The surface that this nanobody covered was a patch of helices and short loops on a DNA-binding MarR family transcriptional regulator from Desulfobotulus.

The target sequence was: MPSYQNFIVFLLAKANQKAQGVLKRYLKPYGLTPVQGLVLEALYNEATLTAGEIGKRLLLDNATVSGVLERLSEAGWIHKTGDTEDRRVIRVSLTRMAMDHQKMLHGDREKVSQEILAPFSHEERIILKRLLRDLYLENDR

The starting nanobody was: QVQLVETGGGLVQPGGSLRLSCTASGFDSDDLLMTWYRQAPGKQRELVAVINRADSAANYTDSVRGRFTISRDNTKNMVYLQMNSLKPEDTAVYYCNVAGSTSWGQGTQVTVSS

Predicted structure:
């Protein structure tokens, strides 16, 4: 195996590419991209968020958030409204259709995890998730 | 104006089959999510199945998985629900919907009783 294929950046990129492919397949029935799915997950966790807050939660730039919200609004997943205190601020909430899909999408998220992690034992899955969290978090132990 | 017409319901015995049809009109996008919901007496409307026009990829609520099959005919804007191995708990009025629509059809009654 070429030495660059053991490089951690290559390993992470290819693992993510595979994981994204699994997620895309499970999201096909809804017409959602992975980033659209993440925005919905943030809104399922917090009933309303501003566009700025979504960007902060998901580490996405303003242009990406704006495009994702437009597509989700057009597809009937979210409402965009002016904030009650400042109408220049875009506030985002789930539609009834989106709320109706929460349980099915949660089940899909679990299935995506099980498919990605299928090669690994229970203990390996715990360790892998811990190491990945440690890798992207700037936390003390 | 979005219009939805559901047909194909009826009375069947447990273990029987029905095929529901939905004609959707009055919208101008082919990329819309199409769904089947059902509402049993005294209960809220619940999601049953979903299909994306572009991929014909489908998903189902757990209570119907393996028994129901959603499909669509993109050339006719029709959505179908093939219901096999029907159970008394499937008794409900079935509705189709197009994502983003607040309009609903009259639904079609499915009654599963011996």
């Amino acid at each position: 195996m070429p030495s660059y294929q053991n490089f951690i950046v290559f390993l992470l990129a290819k693992a993510n590419q595979k994981a994204q492919g699994v997620l895309k397949r499970y999201l096909k029935p809804y017409g959602l991209t992975p980033v659209q799915g993440l925005v919905l997950e943030a809104l399922y966790n917090e009933a309303t968020l501003t566009a700025g807050e979504i960007g902060k939660r998901l580490l996405l730039d303003n242009a990406t958030v704006s495009g994702v919200l437009e597509r989700l609004s057009e597809a009937g997943w979210i409402h965009k409204t002016g904030d009650t205190e400042d109408r220049r601020v875009i506030r985002v909430s789930l539609t009834r259709m989106a709320m109706d899909h929460q349980k099915m999408l949660h089940g899909d998220r679990e299935k995506v995890s099980q498919e990605i992690l299928a090669p690994f034992s229970h203990e390996e899955r715990i360790i892998l998730k811990r190491l990945l969290r440690d890798l992207y978090l700037e936390n003390d132990r | 104006q979005v219009q939805l017409v559901e047909t194909g319901g009826g009375l069947v015995q447990p273990g029987g089959s029905l095929r529901l049809s939905c004609t959707a009109s009055g919208f101008d996008s082919d990329d819309l999510l199409m769904t089947w919901y059902r509402q049993a007496p005294g209960k809220q409307r619940e999601l049953v199945a979903v299909i994306n026009r572009a991929d014909s990829a489908a998903n189902y609520t757990d209570s119907v998985r393996g028994r129901f099959t959603i499909s669509r005919d993109n050339t006719k804007n029709m959505v179908y629900l093939q219901m096999n191995s029907l159970k008394p708990e499937d008794t409900a009025v079935y509705y189709c919907n197009v994502a983003g629509s607040t309009s609903w059809g009259q639904g079609t009654q499915v009654t599963v009783s011996s």

Numbering ran sequentially along each chain, rather than by an antibody scheme. All structures and effects on binding were computed, and none was measured.

The binder's CDR2 lay over target Lys28, Pro29 and Tyr30, while its Leu33, in CDR1, met target Tyr30 and Trp77. From the framework, Tyr37 hydrogen-bonded to target Asp100, and Leu47 rested on target His101 and Met104. Each candidate was compared with the template, the best design up to that point. Throughout, mutated residues belong to the binder and their partners to the target.

The first candidate carried Val50→Ala, Asn52→Tyr, Asp55→Glu and Asn59→Gly in CDR2. Val50 had touched Tyr30, and Asp55 had grazed Lys28. Asn52 had hydrogen-bonded to the Lys28 and Pro29 backbone, and Asn59 to Tyr30 and Asp108. The combination was predicted to weaken binding greatly. No reliable pose emerged, perhaps because both asparagine side chains were gone.

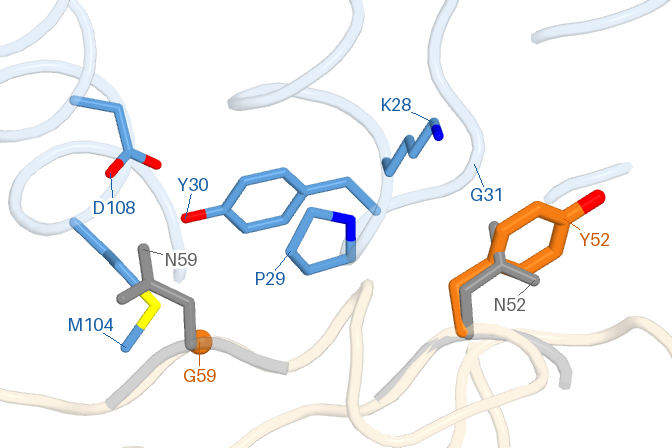
Asn52→Tyr and Asn59→Gly overlaid on the template's pose near Lys28, Pro29, Tyr30 and Asp108, with old side chains gray, new ones orange and target residues blue. These views use one predicted model apiece and draw its polar contacts as dashes; the description keeps to bonds found in a majority of the models.

Next came Asp30→Asn and Asp31→Gln, at CDR1 positions with no lasting target contact. The calculation favored the pair, and it became the template. Neither amide found a partner, so contacts did not explain the gain, though shedding negative charge may have helped near acidic target Glu74.

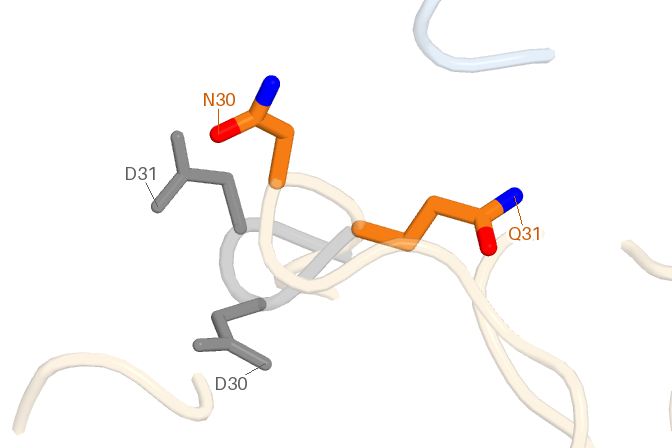
Asp30→Asn and Asp31→Gln, with no target residue close enough to draw.

Asn59→Thr was paired with Gly100→Arg in CDR3. Besides its hydrogen bonds, Asn59 had leaned on Pro29 and Met104, while Gly100 had skimmed Met97. This candidate was expected to be a weaker binder. Arg100 bonded to the Glu74 backbone, and salt bridges formed from binder Asp55 and Asp62 to Lys28 and Lys111. Thr59 touched Pro29 and Tyr30 but made neither hydrogen bond, a loss that may have outweighed those gains.

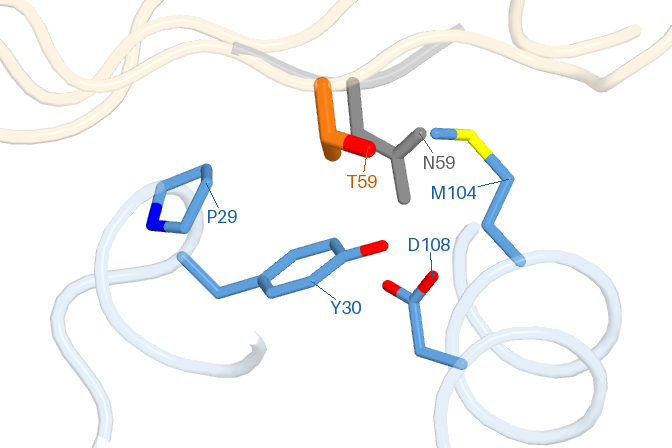
Asn59→Thr beside Pro29, Tyr30, Met104 and Asp108.

Another candidate combined Leu33→Ala, Ala58→Ser, Asn59→Ala and Gly100→Ile. Leu33 had nestled against Tyr30, Trp77 and Met97, Ala58 had brushed Pro29, and Asn59 and Gly100 sat as before. By the model, it was far less likely to bind. Its placement was uncertain; the alanines plausibly removed both hydrophobic packing and hydrogen bonds.

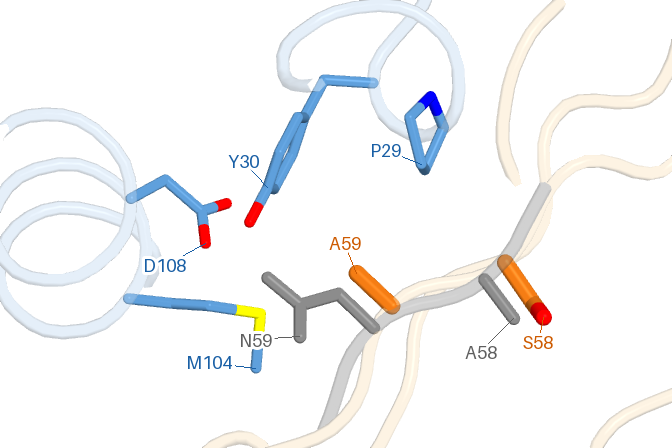
Asn59→Ala and Ala58→Ser near Pro29, Tyr30, Met104 and Asp108.

Gly100→Ile was then tried with Ala57→Tyr, where the alanine had rested on Lys28 and Pro29. The pair was disfavored by the calculation. Tyr57 kept that packing and hydrogen-bonded to Lys28, and Ile100 grazed Glu74 and Gly76. Binder Leu33 traded Met97 for His101, suggesting that the added bulk disturbed the fit.

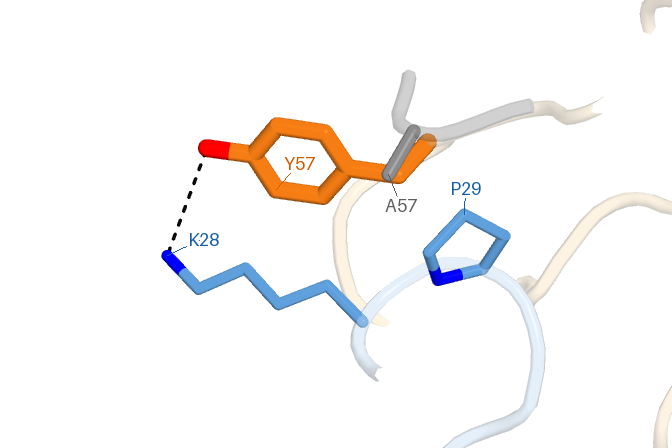
Ala57→Tyr beside Lys28 and Pro29.

Leu33→Arg, Val50→Arg, Ala58→Arg and Ala99→Pro followed. Leu33 and Val50 had shared Tyr30, Ala58 had lain near Pro29, and Ala99 had lightly touched Ala75, Gly76 and Met97. The set was predicted to be severely damaging. The model could not settle on a pose, and long, charged arginines probably suited this hydrophobic patch poorly.

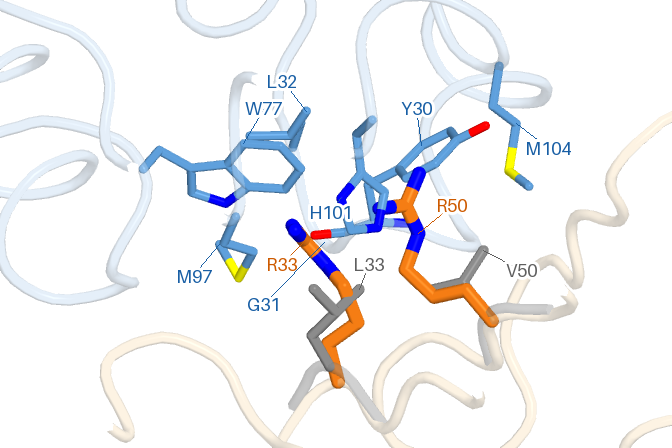
Leu33→Arg and Val50→Arg overlaid on the template's pose near Tyr30, Trp77 and Met97.

Ile51→Leu and Ala99→Leu altered residues that had only brushed the target, at Pro29 and around Met97 respectively. The result was expected to be a much weaker binder, with no dependable pose. Position 99 may have lacked room for leucine, although the mutation at 51 could also have contributed.

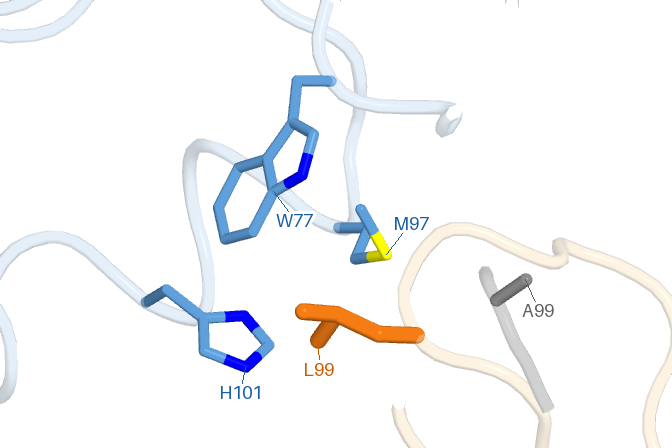
Ala99→Leu overlaid on the template's pose near Trp77, Met97 and His101.

Leu33→Thr, Thr35→Ala, Ile51→Tyr and Asn52→Lys came together. Leu33 had held the hydrophobic patch and Asn52 the target backbone, while Thr35 and Ile51 had skimmed His101 and Pro29. The calculation strongly disfavored them and gave no convincing complex. Losing both leucine's packing and asparagine's amide was a plausible cause.

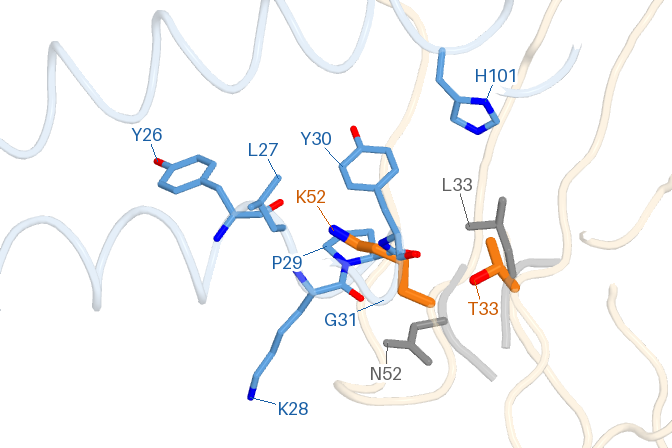
Leu33→Thr and Asn52→Lys overlaid on the template's pose near Lys28, Pro29 and Tyr30.

Leu33→Ile and Ala99→Gly changed the residue against Tyr30, Trp77 and Met97 and the one skirting Ala75, Gly76 and Met97. They were predicted to strengthen binding and were carried forward. Both positions kept their partners, and binder Asn30 now touched Glu74. A reshaped hydrophobic side chain and a lost methyl group may have let the loops settle more snugly.

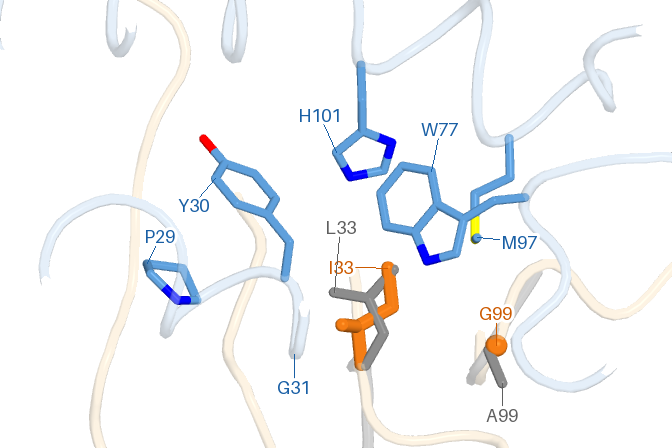
Leu33→Ile and Ala99→Gly near Tyr30, Trp77 and Met97.

On that template came Leu32→Ile, Ile33→Met, Ala58→Gln and Gly99→Tyr. Leu32 had grazed Gly31 and Ala58 had grazed Pro29, while Ile33 and Gly99 both bordered Met97. This candidate was much less likely to bind, by the model. It had no trustworthy pose, and an aromatic ring at 99 may have crowded the interface.

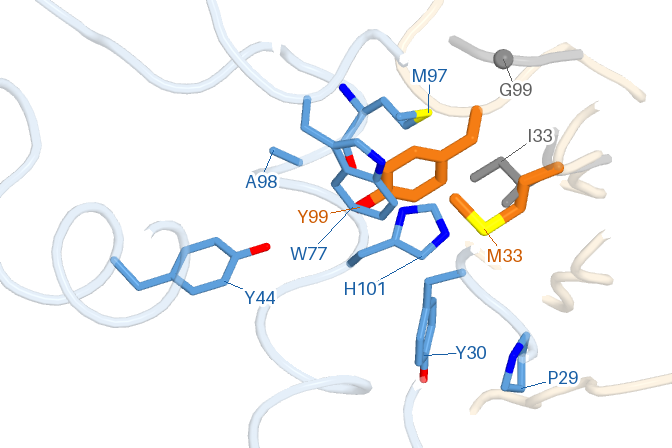
Ile33→Met and Gly99→Tyr overlaid on the template's pose near Tyr30, Trp77 and Met97.

The next set was Ile33→Leu, Thr35→Asn, Asn52→Trp and Ala58→Glu. Ile33 had sat against Tyr30, Trp77 and Met97, Thr35 near His101, Asn52 on the Lys28 backbone and Ala58 near Pro29. Binding was predicted to weaken. Leu33 reached His101, Asn35 hydrogen-bonded to it, and Trp52 spread over Pro29, Tyr30 and Gly31. The extra contact apparently did not offset losing the Lys28 hydrogen bond and binder Asn30's touch on Glu74.

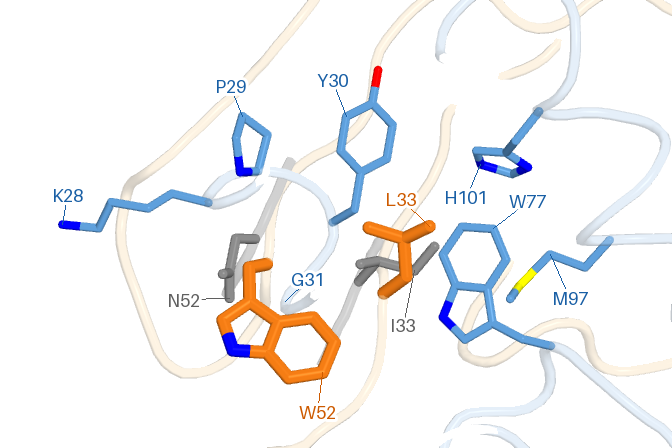
Ile33→Leu and Asn52→Trp near Lys28, Pro29, Tyr30 and Trp77.

Asn30→Ser, Leu32→Ile, Met34→Leu and Ala54→Asn followed. Asn30 had touched Glu74, Leu32 had brushed Gly31, and the others had no steady partner. The set was predicted to be advantageous and became the template. Ser30 added a hydrogen bond to the Glu74 backbone, which its short hydroxyl side chain may have suited. The other positions gained no contacts, but their share of the benefit could not be separated.

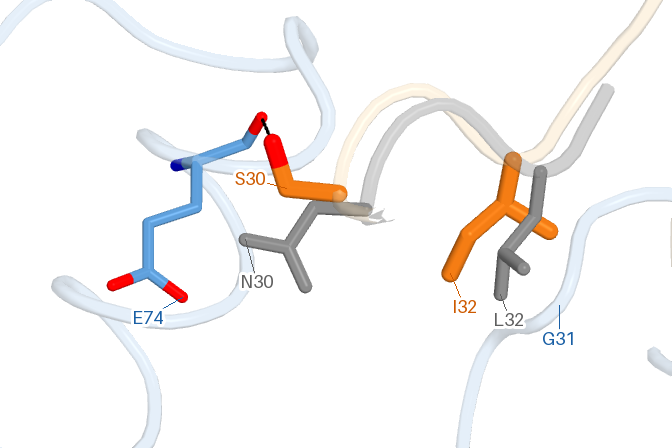
Asn30→Ser and Leu32→Ile near Gly31 and Glu74.

Then came Asn52→Ser, Ala57→Pro, Asn59→Asp and Gly99→Leu. The CDR2 residues had clasped the stretch from Lys28 to Tyr30, with Asn59 also bonded to Asp108, and Gly99 had lain near Met97. The calculation heavily disfavored this candidate and could not place it reliably. Among several possible causes, Asp59 would have faced the like charge of Asp108.

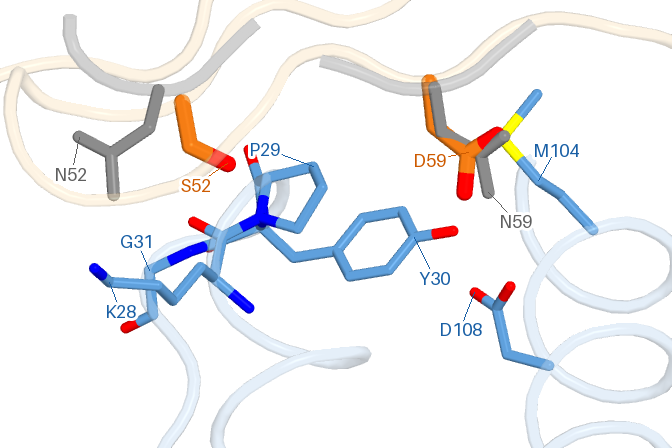
Asn59→Asp and Asn52→Ser overlaid on the template's pose near Lys28, Tyr30 and Asp108.

Ser30→Asn, Ile33→Thr, Thr35→Ile and Val50→Leu replaced the partner of Glu74, a neighbor of His101 and the residues packed against Tyr30. A far weaker binder was expected, and no firm pose was found. Asparagine at 30 had served in earlier templates, so disturbed packing around Tyr30 seemed the likelier explanation.

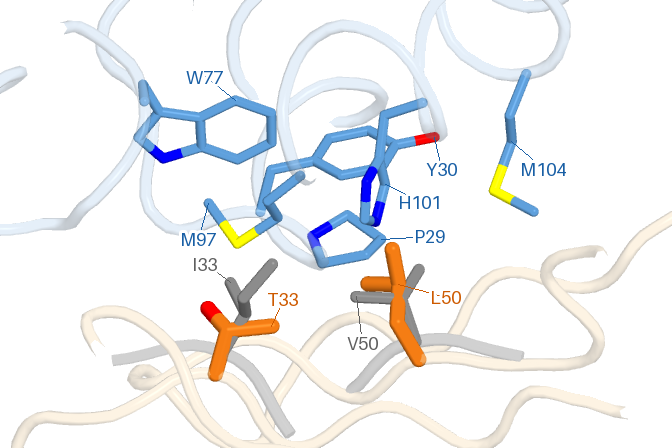
Ile33→Thr and Val50→Leu overlaid on the template's pose near Tyr30, Trp77 and Met97.

Gln31→Val and Gly99→Ser changed a residue with no steady partner and one lightly touching Ala75, Gly76 and Met97. They were predicted to be tolerated, with essentially no change, and the template stayed. Ser99 rested on Met97 while binder Ser30 let go of Glu74, so gain and loss may have balanced.

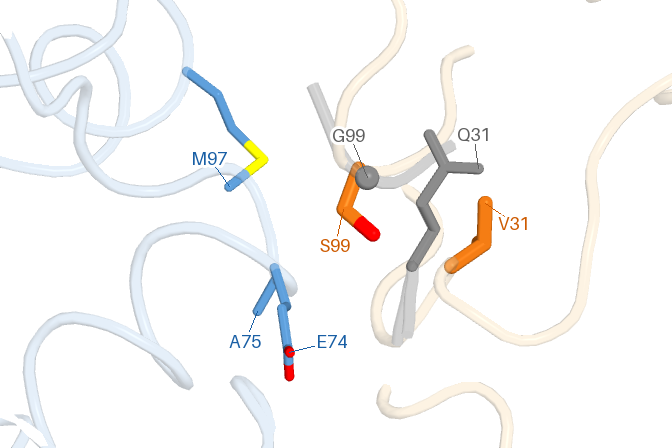
Gly99→Ser and Gln31→Val near Glu74, Ala75 and Met97.

Asn52→Ser, Asp55→Gln, Asn59→Thr and Gly99→Asn replaced both hydrogen-bonding asparagines and the light contacts with Lys28 and around Ala75. They were predicted to weaken binding sharply. Gln55 met Lys28 and Asn99 bonded to the Ala75 backbone, but the hydrogen bonds to Lys28, Tyr30 and Asp108 vanished. Binder Ile33 also left Trp77 and Met97, and Tyr37 lost its bond to Asp100, suggesting damage across the interface.

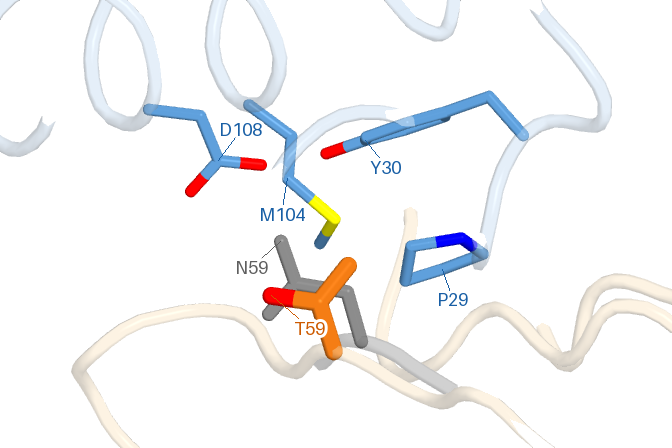
Asn59→Thr near Pro29, Tyr30, Met104 and Asp108.

Ile33→Phe was combined with Asn52→Gly, Ala57→Gly and Asn59→Gly, altering the hydrophobic contact at Trp77 and the CDR2 residues around Pro29. The model made binding far less likely. Phe33 kept its partners and added His101, but the glycines hardly reached the target, and binder Ser30 lost Glu74. Without those side chains, CDR2 probably lost both grip and rigidity.

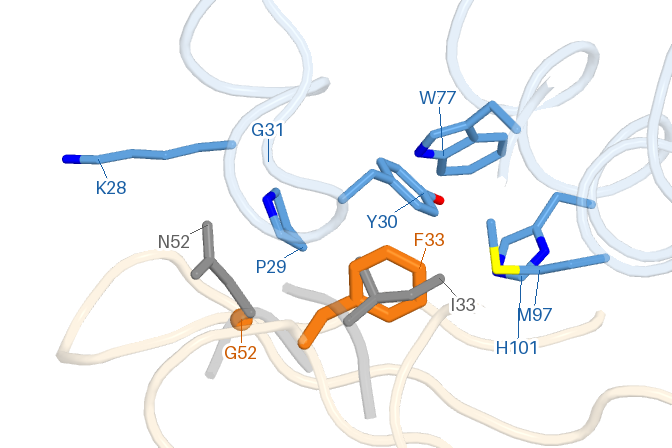
Ile33→Phe and Asn52→Gly near Lys28, Pro29, Tyr30 and Trp77.

Asn52→Gln and Gly99→Ser changed the partner of the Lys28 backbone and the small residue near Met97. The pair was predicted to be highly damaging. Gln52 kept the backbone bond to Pro29 but lost the one to Lys28, the pose shifted, and binder Ser30 lost its bond to Glu74. Because Ser99 had been tolerated alongside Val31, suspicion fell on glutamine, whose extra methylene probably misplaced the amide.

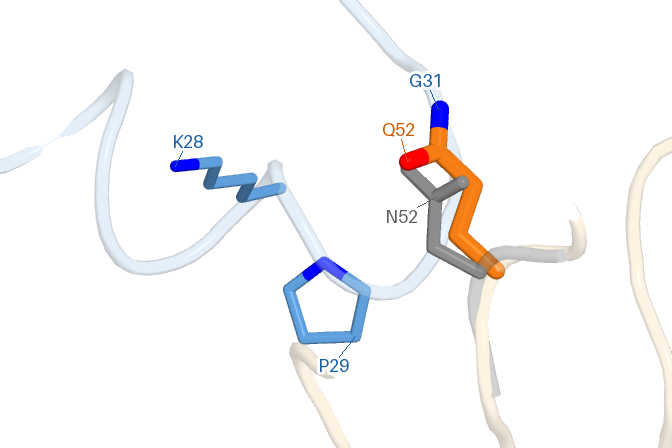
Asn52→Gln beside Lys28, Pro29 and Gly31.

The best design overall carried Asp30→Ser, Asp31→Gln, Leu32→Ile, Leu33→Ile, Met34→Leu, Ala54→Asn and Ala99→Gly. It was expected to be a much stronger binder than the start, and its interface was modelled with confidence.

Its sequence was: QVQLVETGGGLVQPGGSLRLSCTASGFDSSQIILTWYRQAPGKQRELVAVINRNDSAANYTDSVRGRFTISRDNTKNMVYLQMNSLKPEDTAVYYCNVGGSTSWGQGTQVTVSS

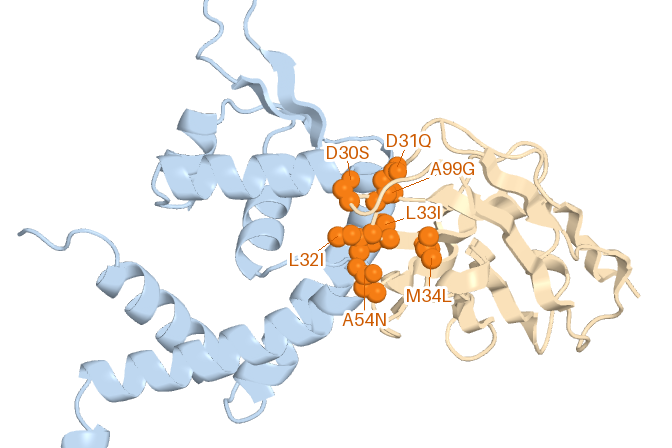
The final complex, with the target pale blue, the binder pale orange and side chains that differ from the start as orange spheres.

For this target, the predictions favored asparagine at binder position 52, bonded to the Lys28 backbone, and at 59, bridging Tyr30 and Asp108. Every candidate that replaced either fell behind, though always with other mutations present. They also favored compact hydrophobic side chains, with Ile33 against target Tyr30, Trp77 and Met97, Val50 against Tyr30, and Ala57 against Lys28 and Pro29. Framework Tyr37 and Leu47 supported the interface but were never varied.

At the edges, the preferred designs had neutral polar residues at 30 and 31, with Ser30 reaching target Glu74, and very small residues at 99 and 100. The predictions argued against bulk in that part of CDR3, against charged or shortened side chains in the hydrophobic patch, and against giving up the asparagines' hydrogen bonds for added contacts elsewhere.